# Designing a minibinder against thioredoxin

The target is thioredoxin: MADSVKEFTDANWKSEVLDSTTPVIVDFWAPWCGPCRMLAPTIEKLAAEFGDKVKVGKLNTDENTDTPGGLRISAIPTVLVFHGGKEVDRLVGVNPLNKFKDALEKLGVEA

The starting design is a 69-residue minibinder: DPDLKAAYVLAGALYEKRGETAKAERAKAIARRRGWPLIPAEQFIEEDLRNYLRLKRKFPRHLAPIINQ

Structure prediction before any mutation:
């Protein structure tokens, strides 16, 4: 479970997200955020279904403030899609699995 | 302080959900000044606020009435 969803931090953001050779899904969350916990199973399923085709991880906004600030994350949960070091999609709030699959399909990525 | 962040963001969402606009805006104003991300009121889950309190987290005393309802 935890092995398929990576932990992103301010310290590893460049190497894990910006420099990634695959698309990256980033779940911005906080422990006290109920909707964030509702979304977690969907993010886990996304990671399991796409395997090595997509890097999926989460960033705790309580412990990491620079990255969310720079990306202007004003609401949680928010999921960002990165490709080639650039933000290519932003999905705010709780979204169903198919919304994330649609975003990856736009990049030519199928499970 | 994560406990303080959670208290203001959750109280703001709860006040908004209950139509207490002035109190909602005061709590949200604090969160905005601190750069804390908000939770949209339509996605607020009161059970999570109560579970947060059961973990004995600290919060400003003046927020206690709304949190304990």
């Amino acid at each position: 479970m935890a092995d398929s969803v990576k932990e992103f931090t301010d310290a590893n953001w460049k190497s894990e997200v910006l420099d990634s050779t695959t698309p990256v899904i980033v779940d911005f969350w906080a422990p006290w955020c109920g909707p964030c916990r509702m979304l977690a199973p969907t993010i886990e399923k996304l990671a399991a279904e796409f395997g090595d085709k997509v890097k999926v991880g989460k960033l705790n906004t309580d412990e990491n403030t620079d990255t969310p600030g720079g990306l202007r994350i004003s609401a949680i949960p928010t999921v960002l899609v990165f490709h080639g070091g650039k933000e290519v999609d932003r999905l705010v709030g709780v979204n169903p699995l198919n919304k994330f699959k649609d975003a990856l399909e736009k990049l030519g990525v199928e499970a | 302080d994560p406990d303080l962040k959670a208290a203001y963001v959750l109280a703001g969402a709860l006040y908004e959900k209950r139509g207490e606009t002035a109190k909602a805006e005061r709590a949200k104003a604090i969160a905005r000044r601190r750069g804390w991300p908000l939770i949209p009121a339509e996605q607020f889950i009161e059970e999570d606020l109560r579970n947060y309190l059961r973990l004995k987290r600290k919060f400003p005393r003046h927020l206690a009435p709304i949190i304990n309802q």

All structures and binding effects here are predictions, not measurements.

## Mutant 1: D48->H

The binder's D48, in helix 3, has no steady contact with the target. With histidine there, the predicted hold on the target is weaker. The variant has no reliable pose, and the contacts do not explain why.

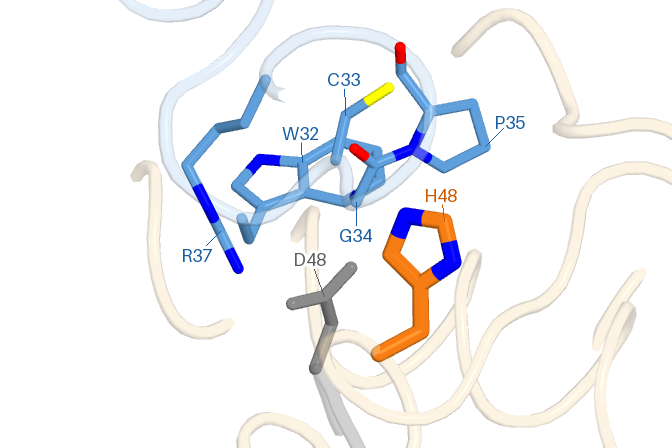
D48->H overlaid on the earlier pose near target G34, P35 and R37, with the old side chain gray, the new one orange and target residues blue. Only one of the repeated predictions is pictured each time, with dashes for its possible hydrogen bonds; the text counts only contacts that most of the models share.

## Mutant 2: K5->G

K5, in helix 1, lies against target W32, hydrogen-bonds to the T61 backbone and forms a salt bridge with D62. K5->G is computed to be unfavorable for binding. No convincing complex emerges, probably because glycine offers neither a charge for D62 nor a carbon chain for W32.

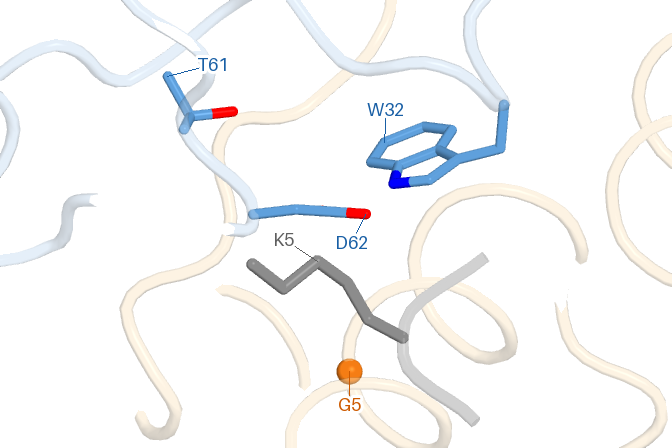
K5->G beside target W32, T61 and D62.

## Mutant 3: P37->K

The binder's loop residue P37 rests on target A75 and I76. Swapping in lysine weakens predicted binding. The pose becomes uncertain, perhaps because proline's compact ring both suits this nonpolar patch and stiffens the loop.

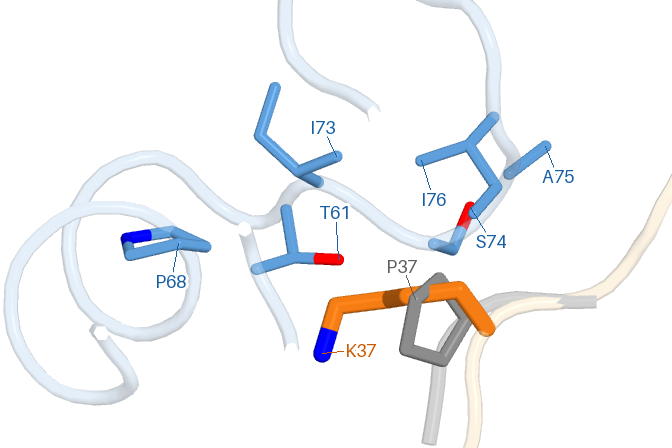
P37->K near target S74, A75 and I76.

## Mutant 4: L10->I and L38->M

L10, in helix 1, touches target W32, while loop residue L38 makes backbone-to-backbone hydrogen bonds with target S74 and I76. The model's verdict on the pair is detrimental. It cannot place the binder with confidence, and although both substitutions change a hydrophobic side chain's shape, neither can be singled out.

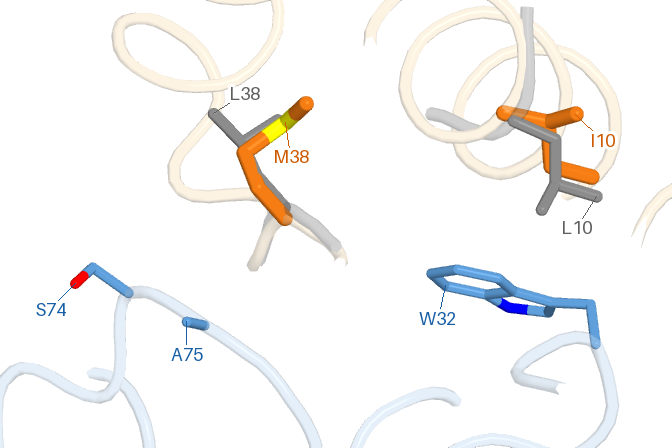
L10->I and L38->M with target W32, S74 and A75.

## Mutant 5: I39->F

I39, in the binder's loop, nestles against target W32, C33 and P35. Predicted affinity following I39->F turns out lower. There is no dependable pose, and a rigid aromatic ring may be too big for this spot.

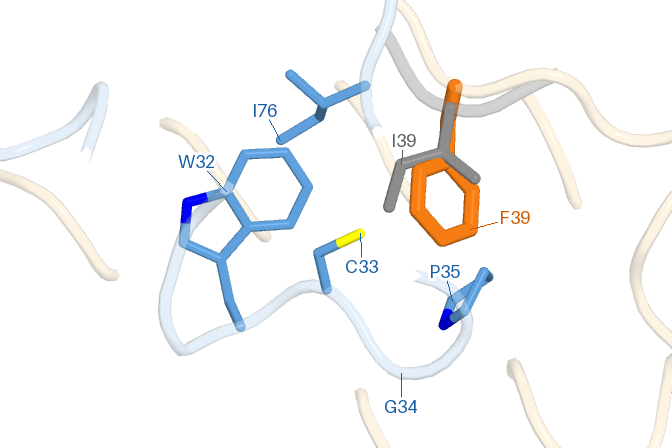
I39->F near target W32, C33 and P35.

## Mutant 6: V9->F

V9 is another helix 1 residue leaning on target W32. The expected effect of V9->F is that binding gets weaker. The binder's placement is unclear, suggesting that the space fits valine better than a ring.

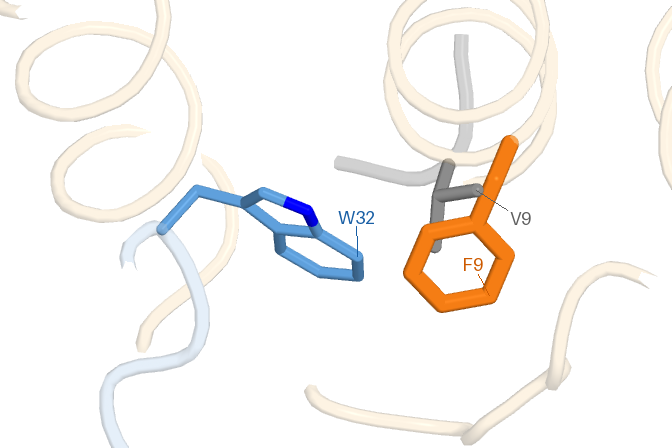
V9->F beside target W32.

## Mutant 7: K5->F

Phenylalanine replaces the lysine that touches target W32, T61 and D62. The variant's modelled grip is weaker. Again no pose is trustworthy. A ring could cover W32 but cannot pair with D62, so, as with glycine, the missing charge is a plausible cause.

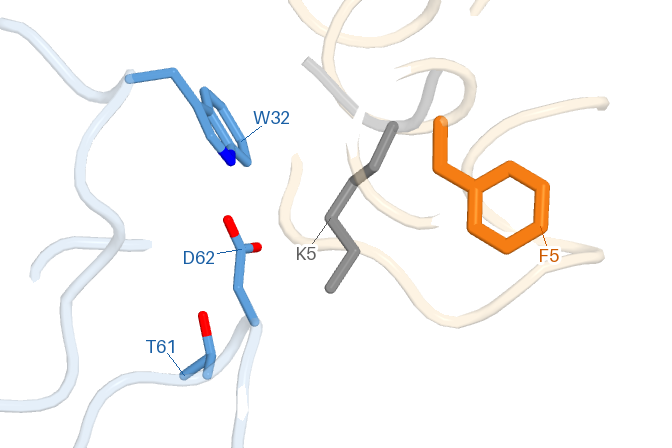
K5->F overlaid on the earlier pose by target W32, T61 and D62.

## Mutant 8: D48->W and Y52->S

Both positions are in helix 3, where D48 has no lasting target contact and Y52 touches target W32. Together the substitutions are predicted to be unfavorable. The complex is poorly defined, and either the added bulk at 48 or the lost ring at 52 could be responsible.

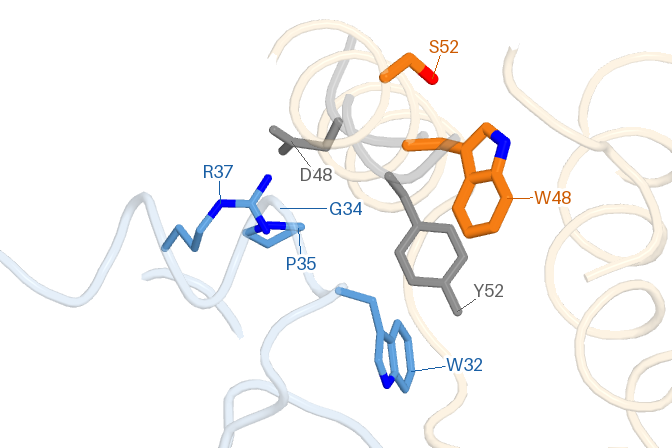
D48->W and Y52->S overlaid on the earlier pose near target W32, G34, P35 and R37.

## Mutant 9: P40->I

The binder's loop residue P40 only grazes target I76. Isoleucine here weakens computed binding. No clear pose results, and with so little contact to lose, proline's role may be to shape the loop.

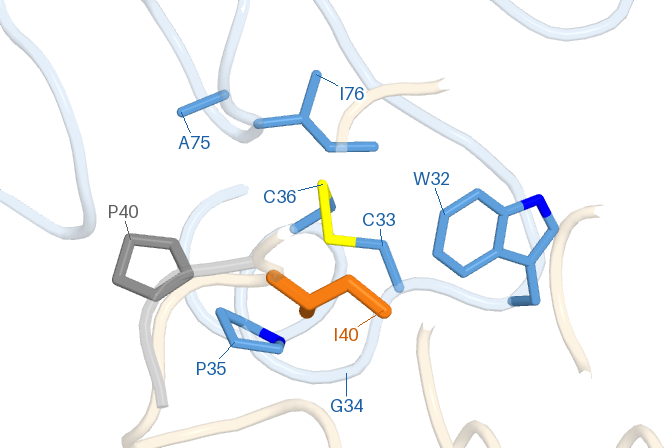
P40->I overlaid on the earlier pose near target P35, A75 and I76.

## Mutant 10: L10->F

Phenylalanine replaces the helix 1 leucine that touches target W32. The prediction comes out strongly beneficial, and this becomes the running best.

F10 still touches W32, but contacts shift elsewhere. Binder P40 gains target A75, and binder I45 gains target G34 and P35. K5 loses its hydrogen bond to target T61, and Y52 leaves W32. The larger side chain may help seat the binder's loop against the target.

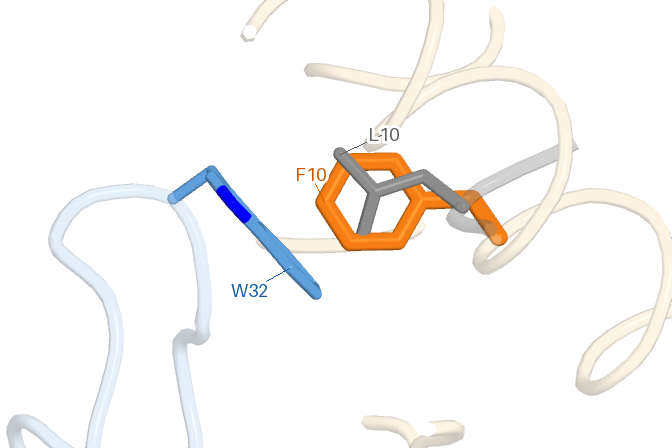
L10->F beside target W32.

## Mutant 11: P37->N and Q43->H

In the running best, P37 rests on target A75 and I76. Loop residue Q43 touches target P35, G93 and V94 and hydrogen-bonds to the V94 backbone. Computed affinity after both substitutions is far lower.

H43 keeps all of glutamine's contacts, and N37 keeps proline's while adding target I73 and S74, so contacts do not explain the drop. Lost loop rigidity would fit mutant 3, but neither substitution is isolated.

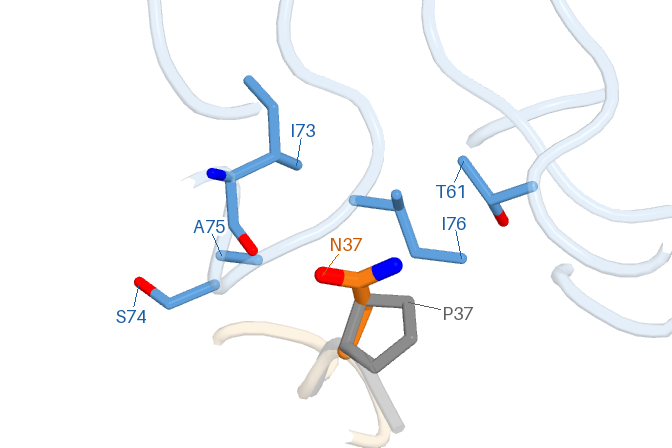
P37->N near target I73, S74, A75 and I76.

## Mutant 12: P2->S and Q43->Y

P2, in helix 1, just brushes target W32 and D62, while Q43 sits on target P35, G93 and V94. The expected effect is that binding gets stronger, and both substitutions join F10 in the running best.

S2 hydrogen-bonds to D62. Y43 covers the same three residues as glutamine but gives up the hydrogen bond to V94. The new serine bond could account for the gain, as could a flat ring on a largely nonpolar patch.

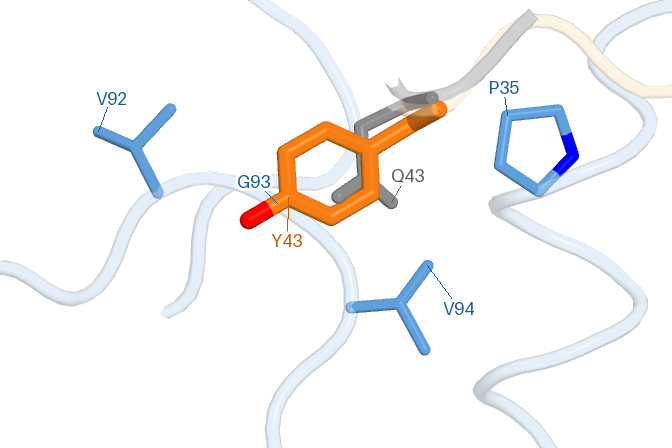
Q43->Y against target P35, V92, G93 and V94.

## Mutant 13: V9->A

Alanine replaces the helix 1 valine that leans on target W32. The variant's predicted hold is much weaker.

A9 still reaches W32, and binder Y52 returns to it, but P37 loses target A75 and I45 loses target G34 and P35. The smaller side chain may let the binder shift. With phenylalanine also worse, position 9 seems to need an intermediate size.

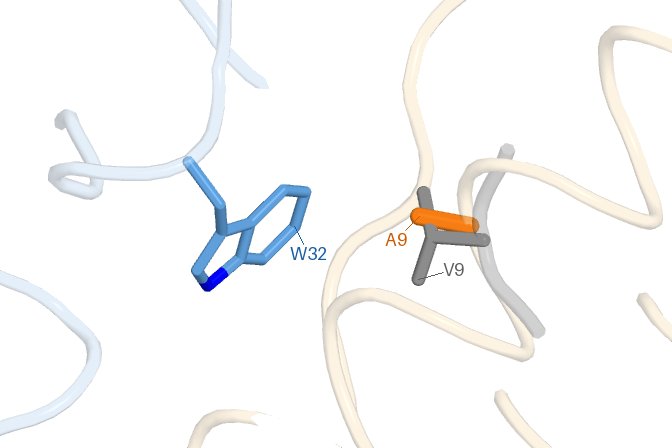
V9->A beside target W32.

## Mutant 14: F10->L

F10, which touches target W32, reverts to leucine. This is roughly neutral for predicted binding, and the running best keeps F10.

L10 also touches W32, though binder I45 loses target P35. Phenylalanine's large earlier advantage therefore seems to depend on context, and S2 and Y43 may now make up for its absence.

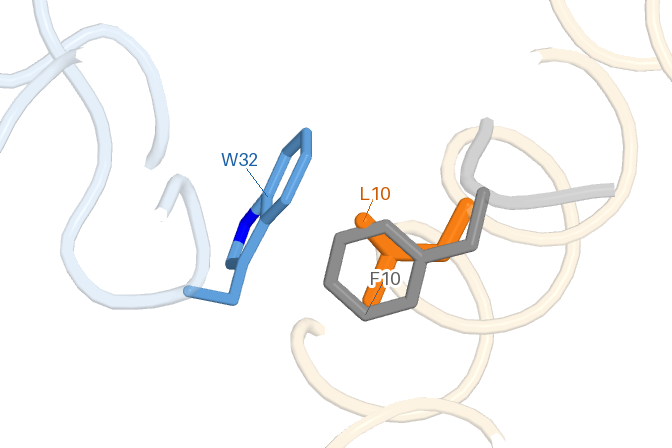
F10->L beside target W32.

## Mutant 15: A6->V

A6, in helix 1, sits against target W32. Valine here sharply weakens modelled binding. V6 still touches W32, but S2 loses its hydrogen bond to target D62. Two extra methyl groups may nudge the start of the helix away.

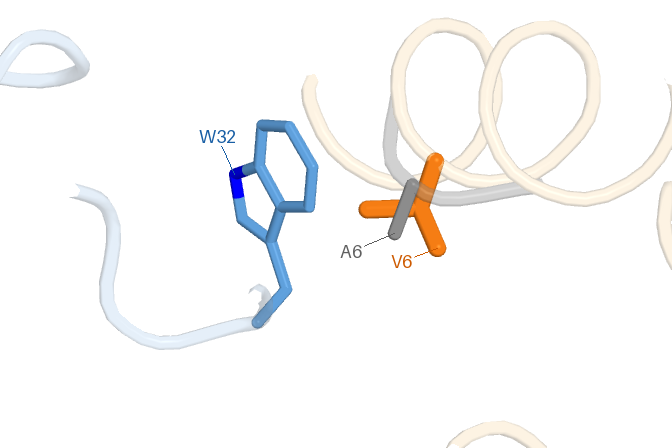
A6->V beside target W32.

## Mutant 16: P37->N and D48->L

P37 rests on target A75 and I76, and in the running best D48 hydrogen-bonds to the backbone of target G34. The pair is predicted to be highly detrimental. No credible pose is found. Leucine cannot make aspartate's hydrogen bond and asparagine lacks proline's rigidity, so either could contribute.

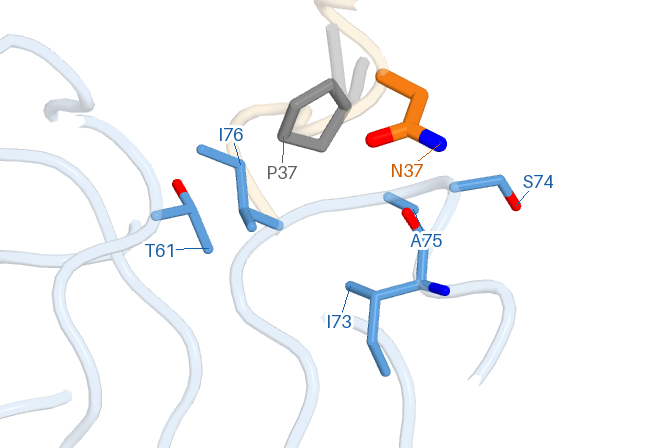
P37->N overlaid on the earlier pose near target I73, S74, A75 and I76.

## Mutant 17: K5->Y and F10->Y

K5 and F10 both touch target W32, and K5 also pairs with D62. With two tyrosines, predicted affinity is far lower. The binder has no settled placement. Losing the salt bridge fits the earlier K5 mutants, though the added hydroxyl at position 10 may also matter.

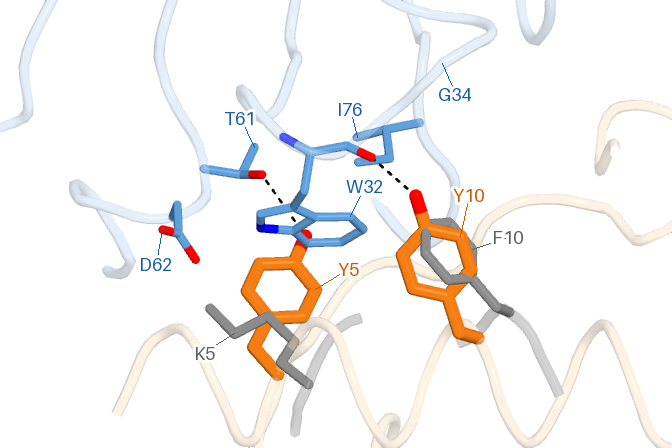
K5->Y and F10->Y near target W32, T61 and D62.

## Mutant 18: L38->F and Y43->G

L38 bonds through its backbone to target S74 and I76, while Y43 covers target P35, G93 and V94. The expected effect is that binding gets much weaker. The pose is unresolved. Glycine removes the ring's packing and phenylalanine might distort the backbone pairing, but their effects cannot be separated.

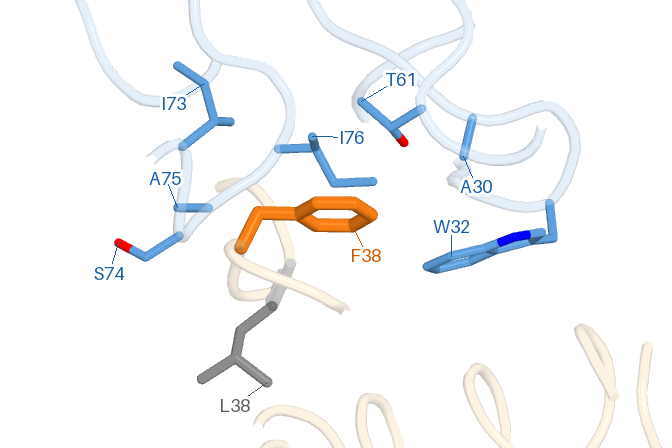
L38->F overlaid on the earlier pose near target S74, A75 and I76.

## The overall best

Mutant 12, carrying P2->S, L10->F and Q43->Y, is predicted to bind far better than the starting design, with a confidently modelled interface.

Its sequence is: DSDLKAAYVFAGALYEKRGETAKAERAKAIARRRGWPLIPAEYFIEEDLRNYLRLKRKFPRHLAPIINQ

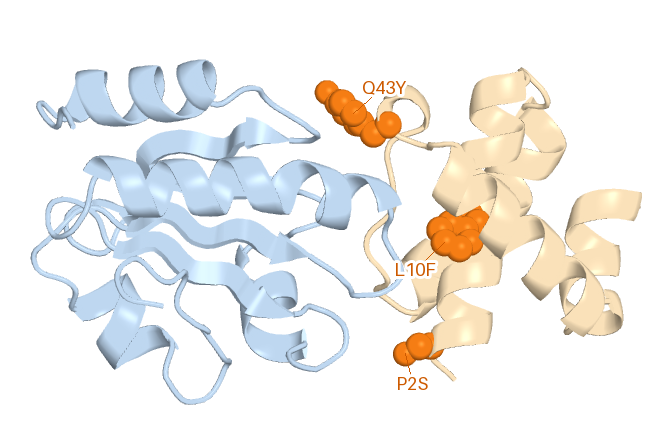
The final complex, with the target pale blue, the binder pale orange and side chains that differ from the start as orange spheres.

## What thioredoxin wants from a binder

The predictions favor a closely fitted nonpolar surface around target W32: small alanine at binder position 6, valine at 9, phenylalanine or, in the final context, leucine at 10, and isoleucine at 39. Beside it, target D62 takes a salt bridge from K5 and a hydrogen bond from S2.

In the binder's loop, they favor prolines at 37 and 40 against target A75, with L38 pairing its backbone with target S74 and I76. Y43 and I45 cover target P35 and nearby residues, although tyrosine's benefit is seen only alongside S2. In helix 3, D48 bonds to the target's G34 backbone and E47 forms a salt bridge with target R37, though E47 and I45 are never varied.

The predictions argue against removing the charge at 5 or 48, adding bulk at 6, 9 or 39, shrinking 9, or replacing either loop proline.